Client: What is the target, and where is its site?

Consultant: It is ThiS, a bacterial sulfur carrier protein. The site spans hydrophobic strands, a neighboring arginine-bearing stretch and the glycine-rich tail.

Client: The target sequence is: MMELTVNGKKQQFENVSNIIDLLNALEIQRDQVAVMVNGDVIRRADHPTTQLHDGDAVEIITIVGGGA

The starting nanobody, numbered sequentially, is: QVQLVESGGGLVQAGGSLRLSCAASGRTDSILLTGWFRQAPGKEREFVAAILVPVGDTYYADSVKGRFTISRDNAKNTVYLQMNSLKPEDTAVYYCAAIVFTRGTKVDLDSFDYWGQGTQVTVSS

Predicted starting complex, target first:
Amino acid sequence: MMELTVNGKKQQFENVSNIIDLLNALEIQRDQVAVMVNGDVIRRADHPTTQLHDGDAVEIITIVGGGA
Amino acid sequence: QVQLVESGGGLVQAGGSLRLSCAASGRTDSILLTGWFRQAPGKEREFVAAILVPVGDTYYADSVKGRFTISRDNAKNTVYLQMNSLKPEDTAVYYCAAIVFTRGTKVDLDSFDYWGQGTQVTVSS
């Protein structure tokens, strides 16, 4: 169980360790977003290897309503 | 705090190419995302392309993928839209827009706060 602040809202997650896990848990298509962690912009190529920790602040910006 | 000026529009025959420029001034070190939108007469403004300025990731509308390329020159604070294989359907006023990140504030894609005045692109058949 990990607590993250996602777009300003605290949420609990059970099986999340990296950015991709978070996007999948939120049902977000990763080719349609930009992600910042604790104020740092994270390249899309680095999402699979960027680990999240309890208490991290994550901003997920939807860039175009692409595929459904 | 940020000013955007577009250039490079004009009249071109179908199949031709144009390069649009979006020159930024002011507090440009805070720009998170620069995008291009377009609006044809009688239509809603639509997204074309965007670049995540700090890291260079790019995003495209399906209608322009493979034909348009967005890029940046950080030394000049300028974002470019290379438009190839132009079609009459690409005729529109093209707008540059930016999202500025400020620590401690919510960032929202619907919150493009800075807009240029637009540049006309006309593609004749």

Consultant: Every structure and binding outcome here is computed, not measured.

Client: Does Tyr59→Arg + Phe101→Tyr in the binder give stronger binding than the start?

Consultant: No, predicted binding weakens greatly. Tyr59 in CDR2 packs against target Val33, Arg44 and Ile63 and hydrogen-bonds to the Val33 backbone; arginine engages only Ile63. Binder Thr58 also loses its bond to Arg44. Tyr101's new hydrogen bond to target Glu59 apparently cannot compensate.

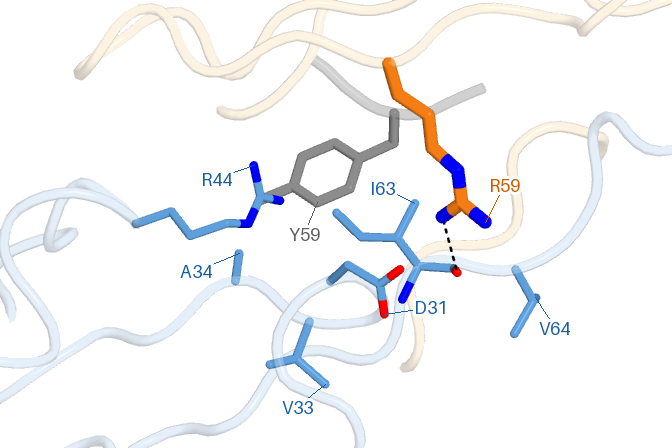
Tyr59→Arg near target Val33, Arg44 and Ile63, with the old side chain gray, the new one orange and target residues blue. Dashes in these pictures mark polar contacts in a single prediction; the discussion ignores those that don't recur across predictions.

Client: Pro54→Leu + Asp57→Tyr: keep or toss?

Consultant: Toss; predicted binding is far worse, with no reliable pose. In the parent sequence, CDR2's Pro54 rests on target Val41, while Asp57 hydrogen-bonds to the target's Arg44 backbone. Losing that small hydrogen-bond acceptor may matter.

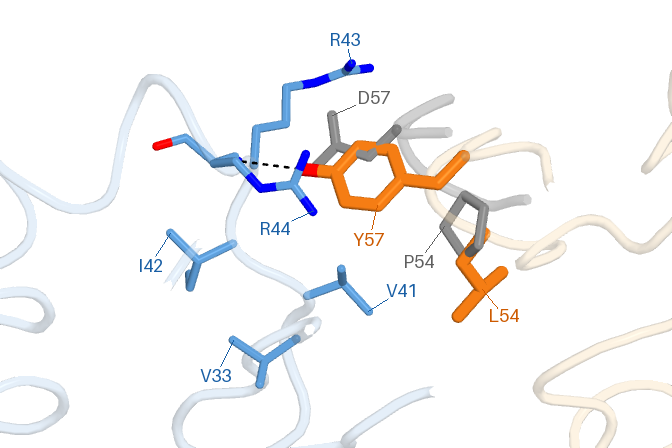
Pro54→Leu + Asp57→Tyr with target Val41, Arg43 and Arg44.

Client: Is binding lower or higher after Leu52→Lys + Phe101→Met?

Consultant: Much lower in the prediction, and the placement is uncertain. Leu52 in CDR2 ordinarily covers target Ala34 and Val41, and Phe101 in CDR3 meets target Met36. A charge on that nonpolar surface is plausibly costly.

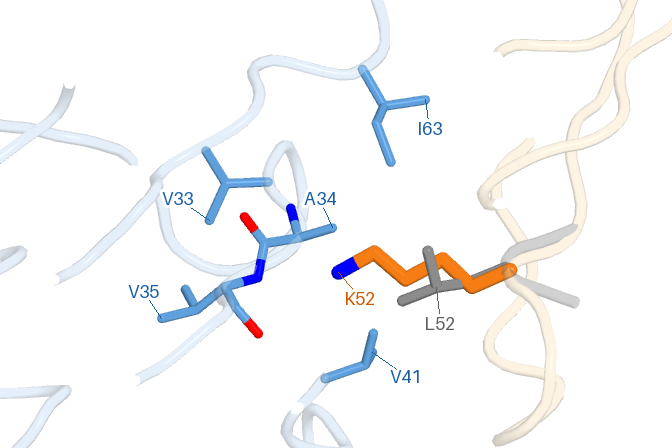
Leu52→Lys laid onto the parent pose, near target Ala34 and Val41.

Client: Does Asp57→Gly + Leu109→Ile improve binding, or is it a liability?

Consultant: It's a large predicted liability, leaving no trustworthy pose. Glycine removes the side chain that bonds to target Arg44, while isoleucine reshapes a CDR3 residue lying against target Ile61.

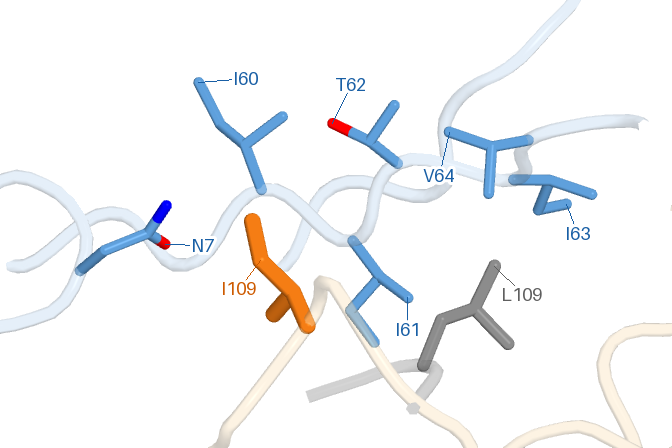
Leu109→Ile with target Ile61, Thr62 and Ile63.

Client: Does Leu32→Asp + Val55→Ile strengthen binding?

Consultant: No, modelled binding drops sharply. Ile55 touches target Val41 and Arg43 just as valine does. In CDR1, however, aspartate gives up leucine's hydrophobic contact with target Met36, and binder Leu52 slips off Val41. The lost packing may explain it.

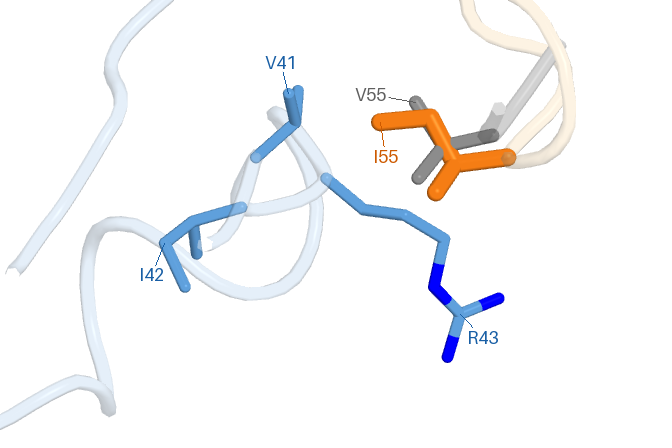
Val55→Ile beside target Val41 and Arg43.

Client: Keep or toss Leu52→Ile + Phe101→His?

Consultant: Either; predicted binding is about the same, so the parent sequence stays. Ile52 holds target Ala34 but not Val41, His101 leaves target Met36, and binder Lys106 reaches target Val64. Phe101's contact therefore looks dispensable.

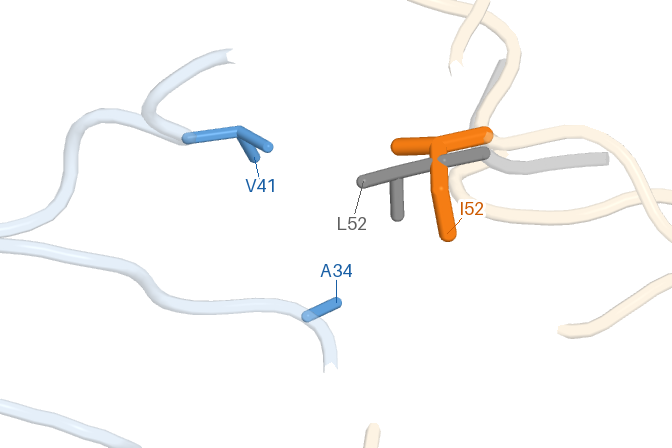
Leu52→Ile with target Ala34 and Val41.

Client: Is binding lower or higher with Leu52→Glu + Asp57→Gln?

Consultant: Predicted binding is far lower, without a dependable pose. Glutamate brings charge to the position facing target Ala34 and Val41, and glutamine puts a longer, neutral group where aspartate meets target Arg44. Either could be responsible.

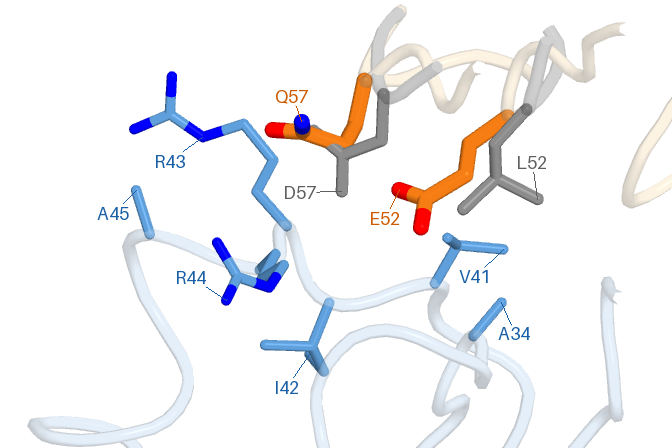
Leu52→Glu + Asp57→Gln with target Ala34, Val41 and Arg44.

Client: Is Lys106→Arg + Leu109→Ile an improvement or a liability?

Consultant: It improves predicted binding and becomes the parent sequence. Lys106 has no lasting contact, whereas arginine lies against target Val64. Binder Asp108 joins it as framework Phe47 withdraws, and Ile109 gives up leucine's contact with target Ile61. Arginine's broad, flat end may help CDR3 settle, though the substitutions share the credit. Since Ile109 is tolerated here, Gly57 is the likelier culprit in their earlier pairing.

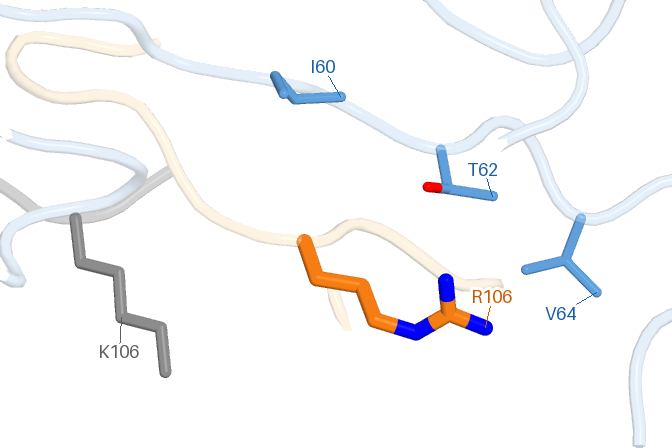
Lys106→Arg near target Thr62 and Val64, with the old binder laid onto the new pose.

Client: Does Tyr59→Val + Thr105→Ala bind more strongly than this new parent?

Consultant: No, computed binding is much weaker. Valine retains target Ile63 but loses Val33 and Arg44, and has no hydroxyl for hydrogen bonding. In CDR3, Thr105 only grazes target Ile60 and Ile61; Ala105 gains a backbone bond with target Thr62, seemingly too little in return.

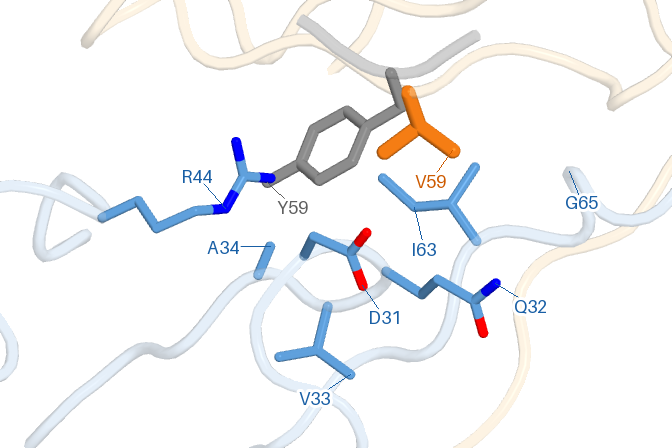
Tyr59→Val with target Val33, Arg44 and Ile63.

Client: Tyr59→Val + Arg106→Leu: keep or toss?

Consultant: Toss; predicted binding falls a long way. Val59 again reaches only target Ile63, and Leu106 loses arginine's hold on target Val64. Repeated losses with different partners suggest that the tyrosine itself matters.

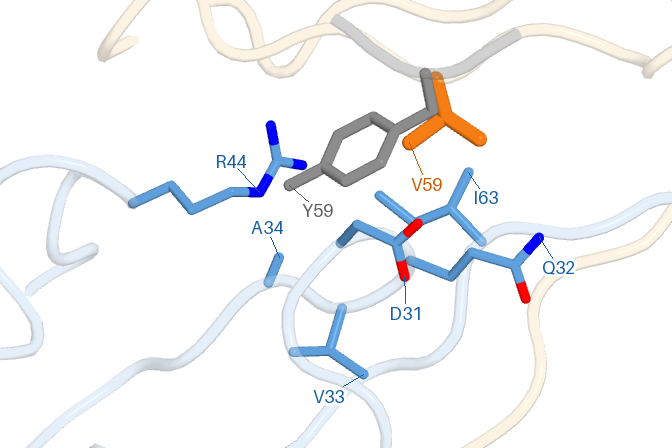
Tyr59→Val near target Val33, Ala34 and Ile63.

Client: Does binding go down or up after Phe101→Leu + Asp108→Ser?

Consultant: Down, in the model. Neither side chain at binder position 101 makes steady contact in this background. Ser108 merely brushes target Val64, where aspartate packs, and binder Val107 loses target Ile61. Phe47 returns to Val64, but a looser CDR3 probably outweighs that.

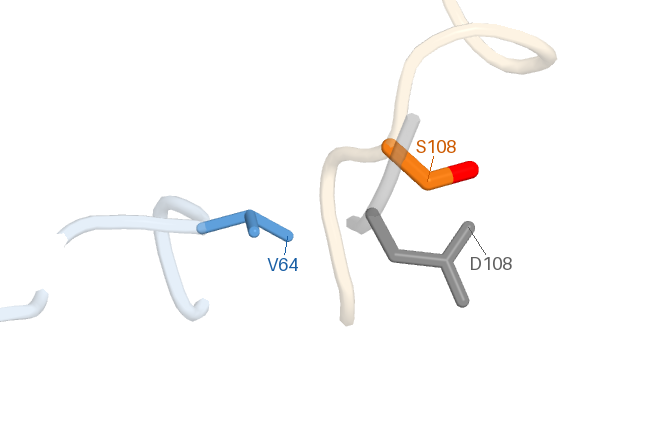
Asp108→Ser beside target Val64.

Client: Does Pro54→Trp + Arg106→Ile help or hurt?

Consultant: It hurts predicted binding. Despite its bulk, Trp54 fails to replace proline against target Val41, which binder Leu52 also leaves. Ile106 only skims target Thr62 and Val64. Reach may matter more than hydrophobicity at that position.

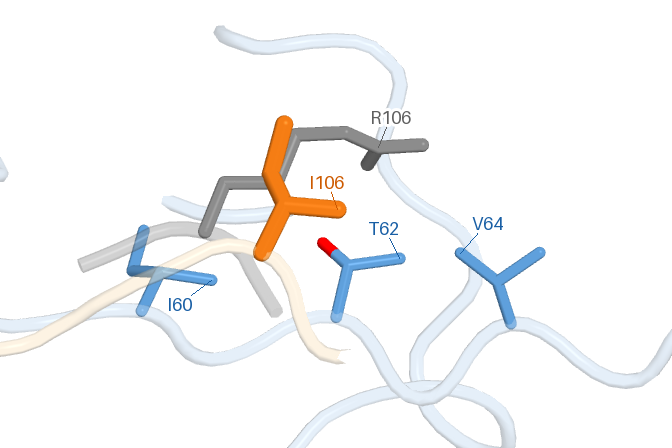
Arg106→Ile with target Ile60, Thr62 and Val64.

Client: Does Leu52→Phe + Asp57→Val produce stronger binding?

Consultant: No, predicted binding is far weaker and the pose unresolved. Phenylalanine may crowd target Ala34 and Val41. Valine cannot reproduce the hydrogen bond of Asp57, which in the parent nestles against target Arg43 and Arg44.

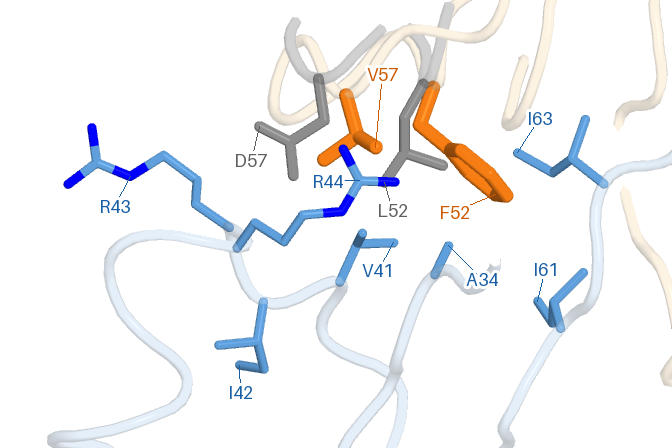
Leu52→Phe + Asp57→Val with target Ala34, Val41, Arg43 and Arg44.

Client: Keep or toss Pro54→Ser + Thr58→Pro?

Consultant: Keep; predicted binding improves, making this the parent sequence. Binder Tyr59 gains contact with Gly67 in the target's tail. Yet Ser54 hardly meets target Val41, Pro58 forfeits threonine's backbone bond to target Arg44, and binder Leu33 and Leu52 shed some packing. The contacts don't readily explain the gain; moving the proline may reshape CDR2 favorably.

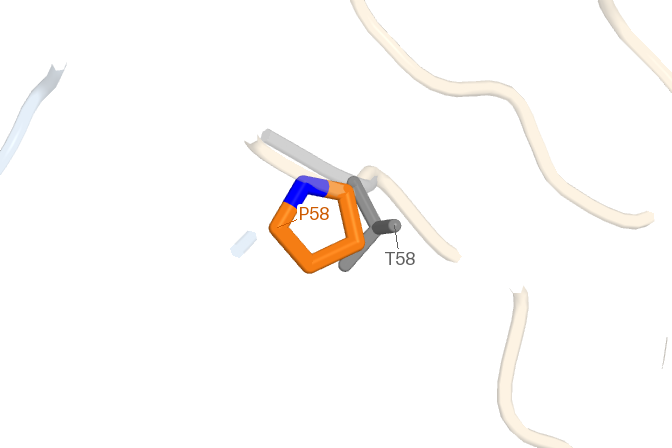
Thr58→Pro, with no target residue close enough to be drawn.

Client: Is binding lower or higher after Pro58→Asp + Thr105→Leu?

Consultant: Far lower, as predicted, although Asp58 gains a salt bridge and backbone bond with target Arg44. Leu105 preserves threonine's contacts with target Asn7 and Thr62. Meanwhile, binder Tyr59 loses its hydrogen bond to Arg44, and both it and Phe47 leave target Gly66. The salt bridge may come at their expense.

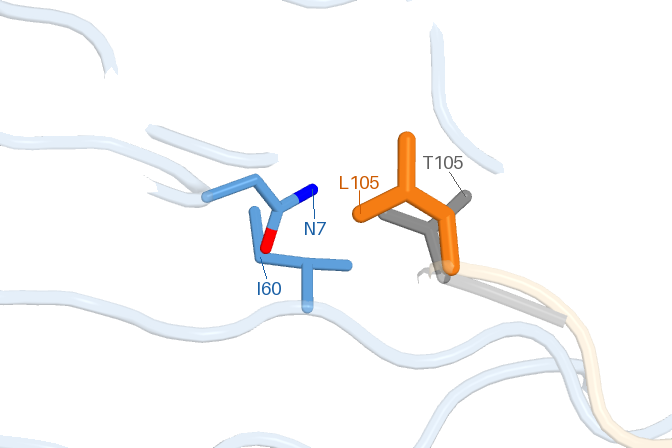
Thr105→Leu beside target Asn7 and Ile60.

Client: Is Leu52→Ile + Gly104→Ser an improvement or a liability?

Consultant: Neither; the prediction is roughly neutral, and the parent sequence stands. Ile52 adds target Val41 to Ala34, but Ser104 loses glycine's faint touch on target Ile61, and binder Tyr59 leaves target Gly66.

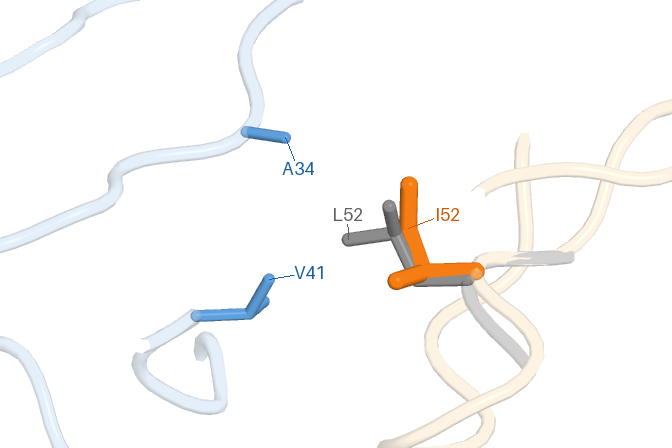
Leu52→Ile near target Ala34 and Val41.

Client: Which design is best overall?

Consultant: The one carrying Pro54→Ser + Thr58→Pro + Lys106→Arg + Leu109→Ile. It is predicted to bind far better than the start, with moderate confidence in the interface.

Its sequence is: QVQLVESGGGLVQAGGSLRLSCAASGRTDSILLTGWFRQAPGKEREFVAAILVSVGDPYYADSVKGRFTISRDNAKNTVYLQMNSLKPEDTAVYYCAAIVFTRGTRVDIDSFDYWGQGTQVTVSS

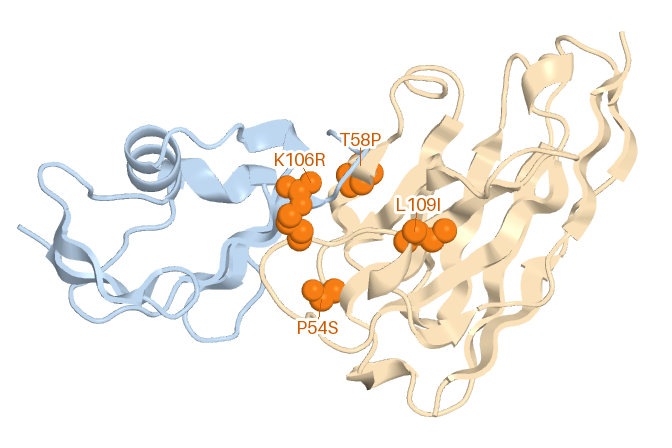
The final complex, with the target pale blue, the binder pale orange and side chains that differ from the start as orange spheres.

Client: What does this target want from a binder?

Consultant: The predictions favor tyrosine at binder position 59, bridging target Val33, Arg44, Ile63 and the tail with ring packing and hydrogen bonds. They favor aspartate at 57 against target Arg43 and Arg44, and leucine or isoleucine at 52 over target Ala34. Serine at 54 with proline at 58 suits this loop.

In CDR3, they favor Arg106 and Asp108 against target Val64. Binder Thr105 and Val107 pair through their backbones with the target's Thr62 to Val64 stretch, while framework Phe47 and Tyr60 hold the tail.

The predictions argue against replacing binder Tyr59 or Asp57, charge or an aromatic ring at 52, and shorter hydrophobic residues at 106. An added salt bridge is no guarantee of improvement. Because every variant pairs substitutions, each of these preferences remains an inference.